Antibody Fv variants against a KTSC domain-containing protein

The target is a KTSC domain-containing protein from Alphaproteobacteria: MPSTVIRFFRYDAEKRELLVLFVTGRRYIYEDVPPDVAEAFGNAFSKGQFFNHEIRDRYRSRELKQLA

The starting Fv has these heavy and light variable domains: VH: EVQLVQSGAEVKKPGESLKISCKGSGYNFALSNIGWVRQMPGKGLEWMGIINIYNSEIRYSPSFQGQVTISADKSITTAYLQWSSLKASDTAMYYCARFVITGGFSIDHWGQGTLVTVSS VL: DIVMTQTPLSSPVTLGQPASISCRSSQSLLNLFGVTALYWLQQRPGQPPRLLIYEVSNRASGVPDRFSGSGAGTDFTLKISRVEAEDVGVYYCMQNLNHRFTFGGGTKVEIK

Predicted structure:
């Protein structure tokens, strides 16, 4: 896997969706992410390492392609 | 209500070991960060280090790397600051604080402080 | 490490008059989320510090509106519009950009 560098993320607790913006400009929504995982992600010292270990292959995702 | 309750004041001699504690309640301790801050008598605040409770990752200030040990026990919602061999220069007030890092968020709660006095 | 420089060291103020405290960082405090990681703490005599202002300008819960924060880039200001007796204490700026927190040297606000 290429190096994971996260520019921005946001969690929607009602939808249980985690939006992740990578420095490449690509945007993904990760589905059914538990609130505890999102909180731990936000508190992680290395967001990229946490993402690779706890999020990337553990939750279904979709890319947001409509946005510029 | 979020609370951080620290262990009581300590009077020690140089060379002795010490482990002080910070017990969190009123929130999910296992998902948080706990940091330690030193305040020498009459001086300002100095960051010592921080632990991510979720994965036990620790970051120390360069000034304190190798001088203290930070740890935690999730089962009793307690973080620790520990010296293997105290020096007189360790005389200070020590605070624990809950650090919220998401999006650059702040410290939102502080313990009451633990006064450590190290003298011959 | 990011150096935080506060001025003045001491700010004697007449009750009811304004106070202004400056904090300068050695580099930009803008993080990857578009947030400027600059915070203000208040330490009243004999008490632990408490959070006053987070992310430059947001008052923490229970903080009176006479406290305001402002700034951009590397230059930040805390203002107290009308100093009250309970505002006596030491004020610190703090940065939390890279999980390596640093504090300004503190500014003592006192009644003259």
């Amino acid at each position: 896997m290429p190096s994971t560098v996260i520019r921005f993320f946001r969690y929607d607790a009602e939808k249980r969706e985690l939006l992740v913006l990578f420095v490449t400009g690509r945007r993904y929504i990760y589905e059914d992410v538990p609130p505890d995982v999102a909180e731990a992600f936000g508190n992680a010292f290395s967001k990229g390492q946490f993402f690779n270990h706890e999020i990337r292959d553990r939750y279904r995702s979709r890319e947001l392609k409509q946005l510029a | 209500e979020v609370q951080l309750v620290q262990s009581g004041a300590e009077v020690k001699k140089p060379g002795e070991s010490l482990k002080i504690s910070c017990k969190g309640s009123g929130y999910n301790f296992a998902l948080s960060n706990i940091g330690w801050v030193r305040q020498m008598p009459g001086k300002g605040l100095e960051w010592m280090g921080i632990i991510n409770i979720y994965n036990s990752e620790i970051r120390y200030s360069p000034s304190f790397q190798g001088q203290v040990t930070i740890s935690a026990d999730k089962s009793i919602t307690t973080a620790y600051l520990q010296w293997s061999s105290l020096k007189a220069s360790d005389t200070a007030m020590y605070y624990c604080a809950r650090f919220v890092i998401t999006g650059g968020f702040s410290i939102d709660h502080w313990g009451q402080g633990t006064l450590v006095t190290v003298s011959s | 490490d990011i150096v935080m420089t506060q001025t003045p060291l001491s700010s004697p103020v007449t009750l009811g008059q304004p106070a202004s405290i400056s904090c300068r960082s050695s580099q930009s405090l803008l993080n990857l989320f578009g947030v400027t990681a600059l915070y203000w703490l208040q330490q009243r005599p004999g008490q632990p510090p408490r959070l006053l202002i987070y992310e430059v300008s947001n008052r923490a819960s229970g903080v009176p509106d006479r406290f305001s924060g402002s700034g951009a880039g590397t230059d930040f200001t805390l203002k107290i519009s009308r100093v009250e007796a309970e505002d006596v204490g030491v004020y610190y700026c703090m940065q939390n950009l890279n999980h390596r927190f640093t504090f300004g040297g503190g500014t003592k606000v006192e009644i003259k």

The site centres on the target's Asn43, at the end of a helix, and Phe45, in the loop that follows. Heavy CDR-H1 lies along the helix, CDR-H2 and light CDR-L3 gather around Phe45, and light CDR-L1 reaches the target strand carrying Phe8 and Phe9. Numbering is sequential along each chain. All structures and changes in binding here are computed, not measured. Each trial starts from the best design so far, the template, and is compared with it.

Trial 1 is heavy p.Glu57Phe, under which the interface is predicted to weaken. Heavy Glu57, in CDR-H2, rests against target Phe45. Another ring might seem a natural partner, but the variant has no reliably modelled pose, so its contacts cannot explain the loss.

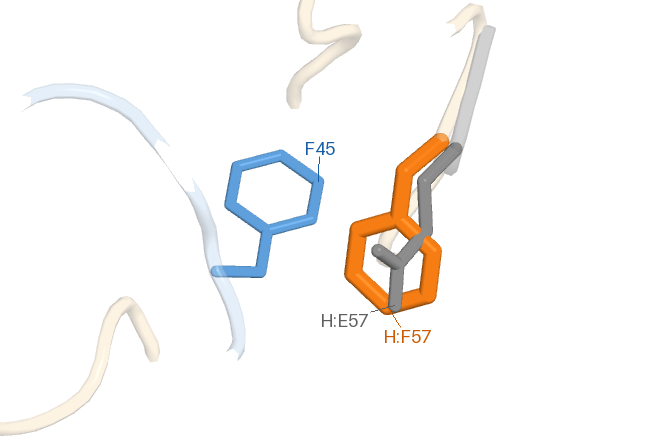
Heavy p.Glu57Phe is laid onto the template's pose beside target Phe45, with the old side chain gray, the new one orange and the target blue. The close-ups each come from a single predicted structure, whose polar contacts are dashed; the description keeps to bonds found in a majority of the models.

Trial 2 combines heavy p.Ser32Ile and p.Asn52Pro and is modelled as a compromised binder. Heavy Ser32 only grazes target Asn43, whereas heavy Asn52 hydrogen-bonds to that residue's backbone and lies against target Phe45. Proline cannot donate such a bond, which may matter, but the new pose is uncertain and the two effects cannot be separated.

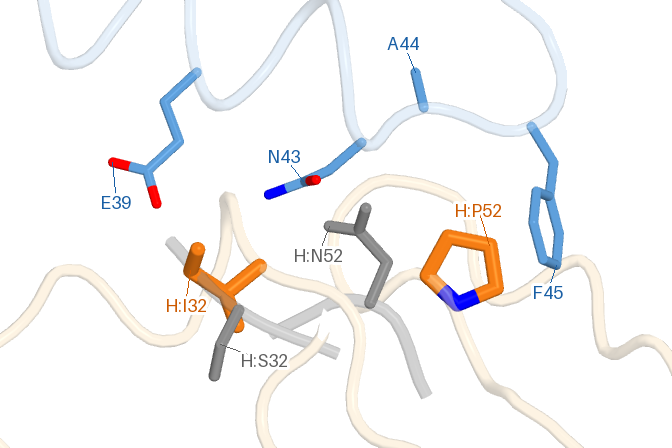
Heavy p.Ser32Ile and p.Asn52Pro appear with target Glu39, Asn43, Ala44 and Phe45.

In trial 3, heavy p.Arg59Met, the computed interaction is preserved. Methionine leans on target Phe45 from CDR-H2 as arginine does, suggesting that the contact needs the side chain's hydrocarbon more than its charge. The template keeps arginine.

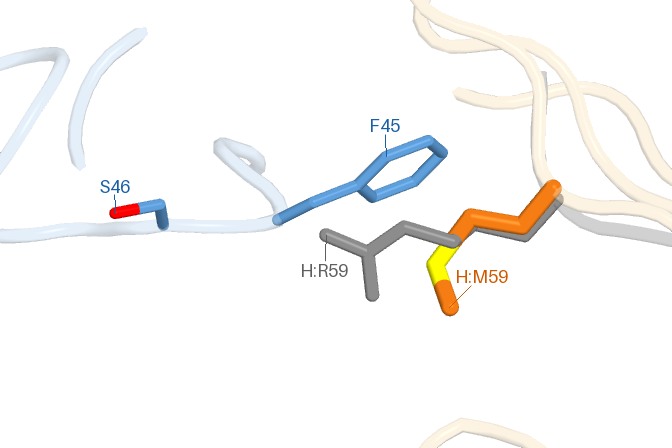
Heavy p.Arg59Met is shown with target Phe45 and Ser46.

With heavy p.Asn33His and p.Val100Leu in trial 4, predicted binding is impaired. Heavy Asn33, in CDR-H1, hydrogen-bonds to the backbone of target Asn43, a residue that heavy Val100 in CDR-H3 just brushes. Two larger side chains could crowd this spot, though without a trustworthy pose that is conjecture.

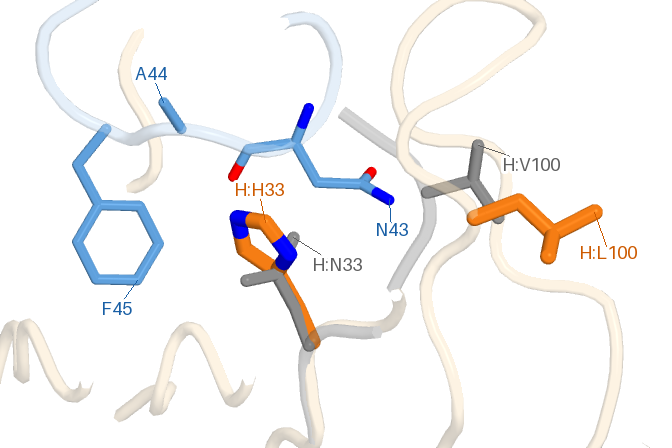
Heavy p.Asn33His and p.Val100Leu are laid onto the template's pose near target Asn43, Ala44 and Phe45.

Under heavy p.Leu31Thr, trial 5, the interface is expected to become stronger. This CDR-H1 leucine lies against target Asp36 and Glu39, acidic company for a purely hydrophobic side chain. Threonine keeps those contacts and the main-chain bond to target Asn43, while also touching target Ala40 and hydrogen-bonding to Glu39. Its hydroxyl probably suits this helix face better. Elsewhere, heavy Ile101 settles against target Asn43 and light Phe33 leaves target Phe8. The variant becomes the template.

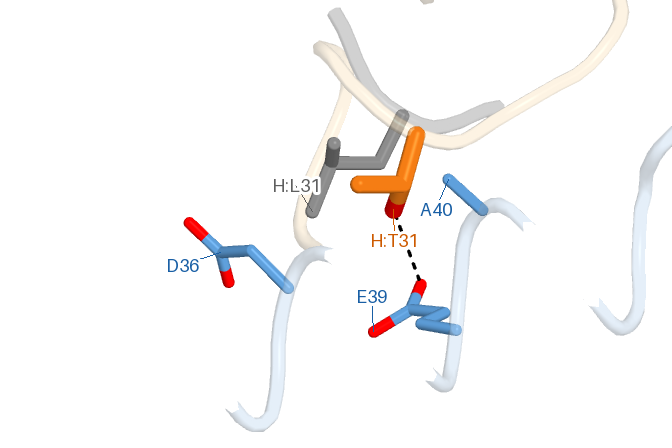
Heavy p.Leu31Thr is drawn with target Asp36, Glu39 and Ala40.

Trial 6, heavy p.Ile101Phe, is modelled as a greatly improved binder. In CDR-H3, isoleucine packs against target Asn43 and Phe45. Phenylalanine instead reaches target Phe9, Gly42 and Lys47, retaining the main-chain bond to Asn43. An aromatic neighbour, a glycine's exposed backbone and a lysine's methylenes plausibly make a good seat for a flat ring. Heavy Phe105 also gains contact with target Asn43, and light Phe33 with target Phe8 and Phe9. The mutation is carried forward.

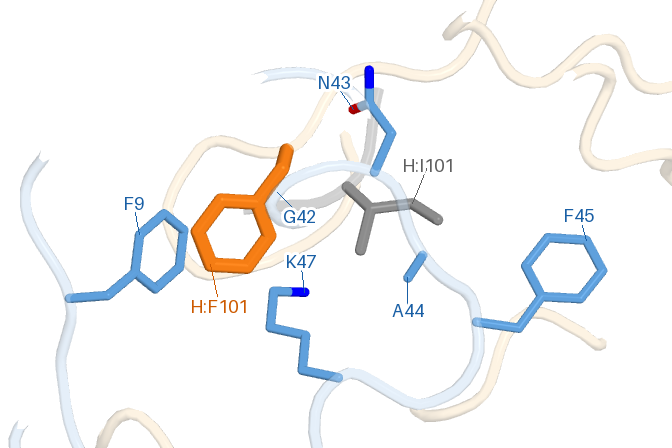
Heavy p.Ile101Phe appears among target Phe9, Gly42, Asn43, Phe45 and Lys47.

In trial 7, heavy p.Phe101Asn, the predicted interaction is weakened. Asparagine still touches target Gly42 and adds a hydrogen bond to its backbone, but it no longer reaches target Phe9 or Lys47. The new bond apparently does not repay the lost packing.

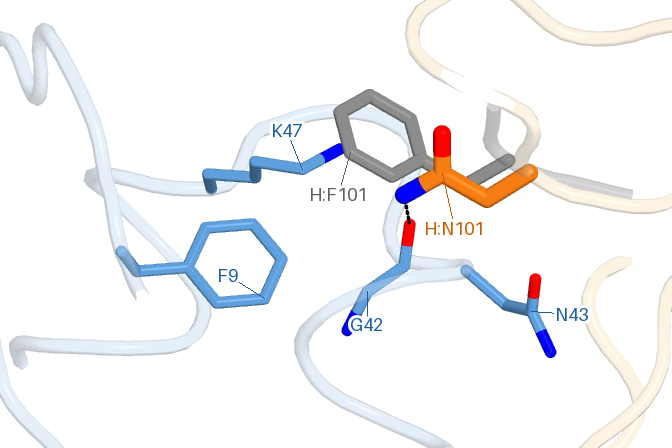
Heavy p.Phe101Asn is shown with target Phe9, Gly42, Asn43 and Lys47.

With heavy p.Phe101Trp in trial 8, computed binding is preserved. The indole meets the same target residues, Phe9, Gly42 and Lys47, and light Phe33 gains a contact with target Ile6. There seems to be room for a larger aromatic but no clear reward, so phenylalanine stays.

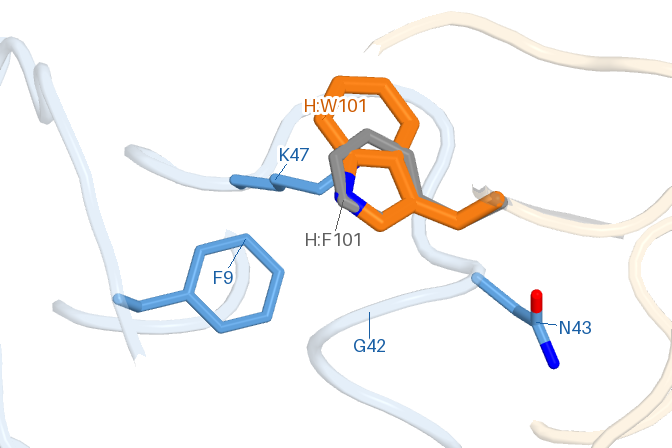
Heavy p.Phe101Trp is drawn with target Phe9, Gly42, Asn43 and Lys47.

Under heavy p.Arg59Tyr, trial 9, the interface is predicted to be neither stronger nor weaker. Tyrosine takes over the packing against target Phe45, as methionine does, and pairing the rings brings no evident advantage. The template is unchanged.

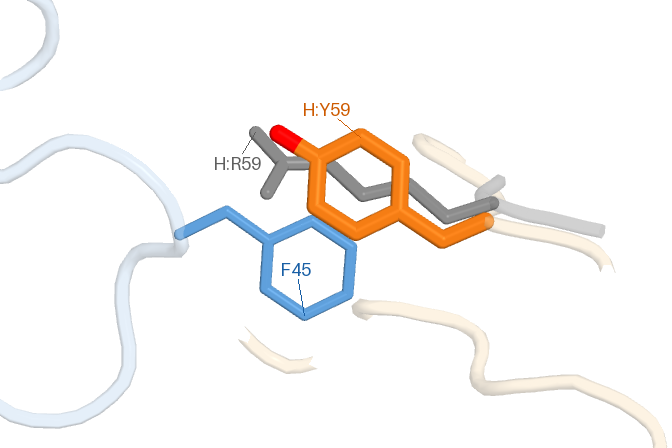
Heavy p.Arg59Tyr appears beside target Phe45.

Trial 10, heavy p.Phe101Gln, is modelled as a severely compromised binder. Glutamine keeps contact with target Gly42 and the main-chain bond to Asn43, but gives up target Phe9 and Lys47. Heavy Phe105 also comes away from target Asn43, and light Phe33 from target Phe8 and Phe9. These wider losses, with no new hydrogen bond in return, may explain why it fares worse than asparagine.

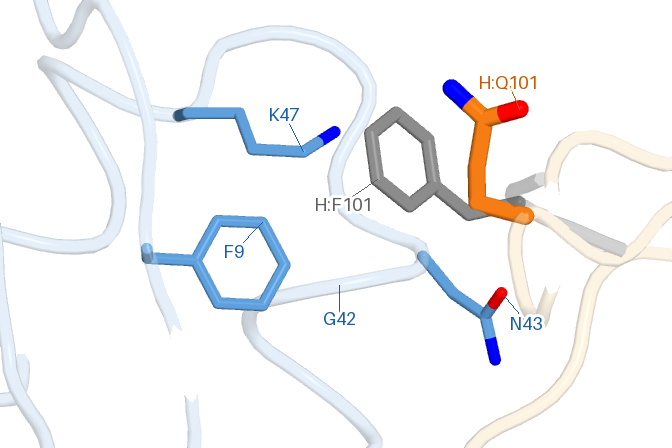
Heavy p.Phe101Gln is shown with target Phe9, Gly42, Asn43 and Lys47.

In trial 11, which pairs light p.Asn96Ser and p.His99Leu in CDR-L3, the computed interaction is strengthened. Light position 96 has no consistent target contact before or after. Light His99 packs against target Phe45 and hydrogen-bonds to its backbone, and leucine retains only the packing. A nonpolar neighbour may suit that ring better, or serine may help the loop indirectly; the contacts do not settle it. Both mutations enter the template.

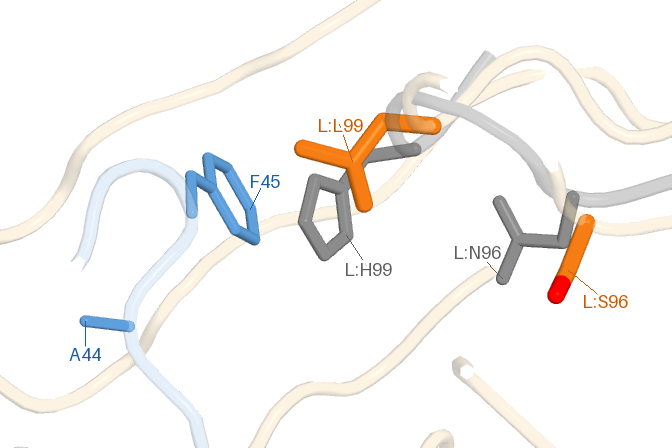
Light p.Asn96Ser and p.His99Leu are drawn with target Ala44 and Phe45.

With light p.Phe33Met in trial 12, predicted binding is preserved. This CDR-L1 phenylalanine spans target Arg7, Phe8, Phe9 and Lys47, while methionine holds only Phe9 and Lys47. The other strand contacts therefore look dispensable, although the template retains phenylalanine.

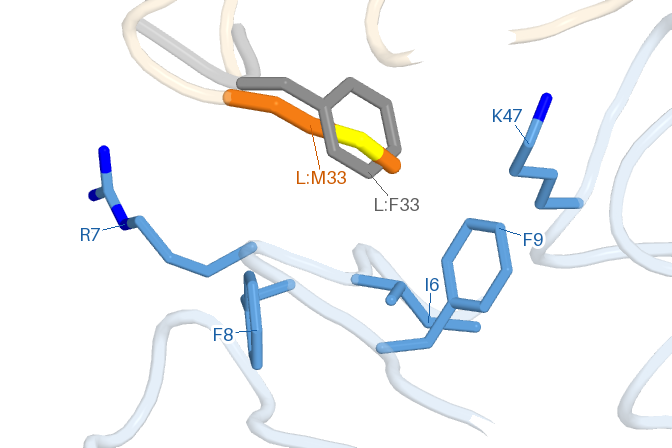
Light p.Phe33Met appears with target Ile6, Arg7, Phe8, Phe9 and Lys47.

Under heavy p.Glu57Asp and light p.Leu99Ile, trial 13, the interface is expected to stay about as strong. Both mutations conserve side-chain chemistry and contact with target Phe45, which heavy Asn33 now touches too. Neither is carried forward.

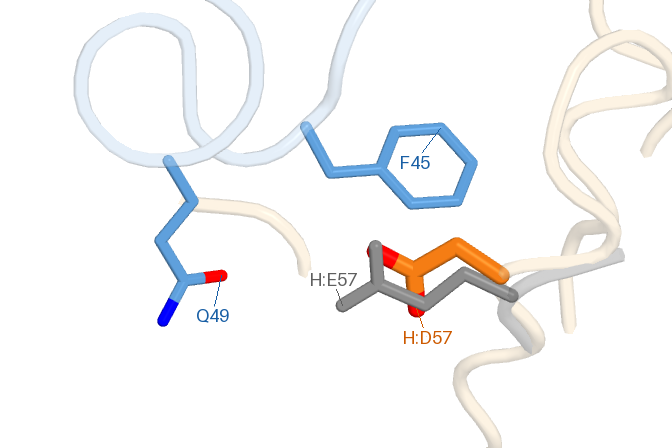
Heavy p.Glu57Asp is shown with target Phe45 and Gln49.

Trial 14 combines heavy p.Asn33Leu and p.Phe105Leu and is modelled as a poorer binder. Heavy Leu33 lies against target Asn43 and Phe45 but cannot make asparagine's hydrogen bond to the Asn43 backbone. In CDR-H3, heavy Leu105 loses the ring's contact with target Asn43. Either loss, or both, could be responsible.

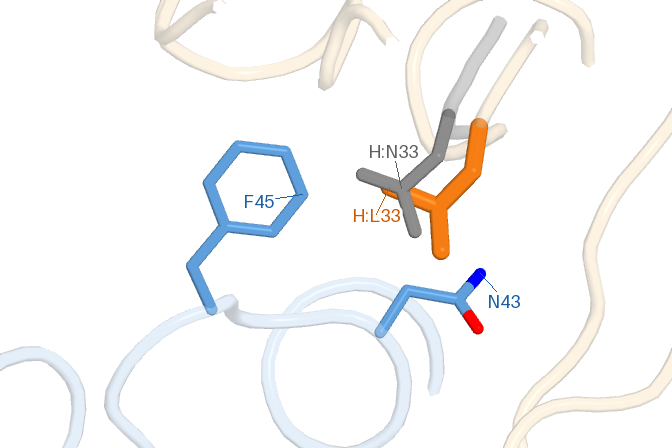
Heavy p.Asn33Leu is drawn with target Asn43 and Phe45.

In trial 15, heavy p.Arg59Lys, the predicted interaction is maintained. Lysine keeps the charge but only skims target Phe45, suggesting that even the packing at this position contributes little. Arginine remains.

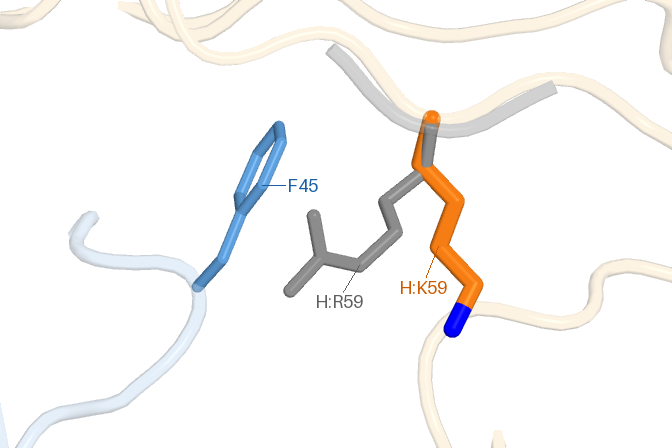
Heavy p.Arg59Lys appears next to target Phe45.

With heavy p.Ile50Arg and p.Glu57Tyr in trial 16, computed binding is badly impaired. Both original CDR-H2 residues sit against target Phe45, and the variant cannot be placed with confidence. A charge at heavy position 50 may be costly beside that ring, but an aromatic at heavy position 57 is already unfavorable in trial 1, so arginine cannot be singled out.

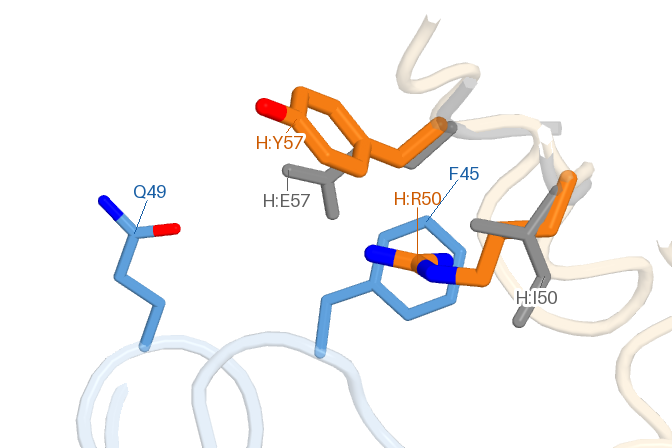
Heavy p.Ile50Arg and p.Glu57Tyr are laid onto the template's pose near target Phe45 and Gln49.

The best design is the template from trial 11, carrying heavy p.Leu31Thr and p.Ile101Phe with light p.Asn96Ser and p.His99Leu. It is predicted to bind far better than the start, through a confidently modelled interface that also includes a hydrogen bond from heavy Asn28 to target Asp36.

Its sequence is: VH: EVQLVQSGAEVKKPGESLKISCKGSGYNFATSNIGWVRQMPGKGLEWMGIINIYNSEIRYSPSFQGQVTISADKSITTAYLQWSSLKASDTAMYYCARFVFTGGFSIDHWGQGTLVTVSS VL: DIVMTQTPLSSPVTLGQPASISCRSSQSLLNLFGVTALYWLQQRPGQPPRLLIYEVSNRASGVPDRFSGSGAGTDFTLKISRVEAEDVGVYYCMQSLNLRFTFGGGTKVEIK

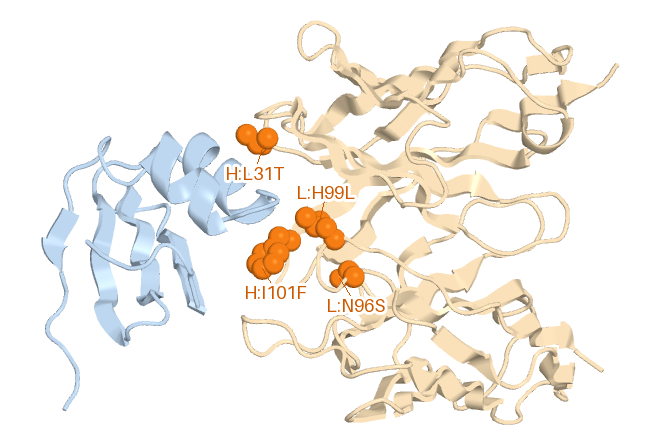
The final complex is shown with the target pale blue, the binder pale orange and the side chains that differ from the start as orange spheres.

Against this target, the predictions favor above all an aromatic at heavy position 101, phenylalanine or tryptophan, seated against target Phe9, Gly42 and Lys47. On the acidic helix face they prefer a small hydrogen-bonding threonine to leucine at heavy position 31. They also favor keeping heavy Asn33 and Asn52 bonded to the backbone of target Asn43, heavy Phe105 against that residue, and aliphatic side chains at heavy 50 and light 99 around target Phe45, the latter together with light Ser96. The evidence for these comes only from paired mutations.

Heavy position 59 tolerates varied side chains, and light position 33 accepts methionine. The predictions argue against isoleucine or an amide at heavy 101 and a ring in place of the acid at heavy 57. With less certainty, they also disfavor a charge at heavy 50 and replacing the heavy-chain asparagines that hold the target's backbone.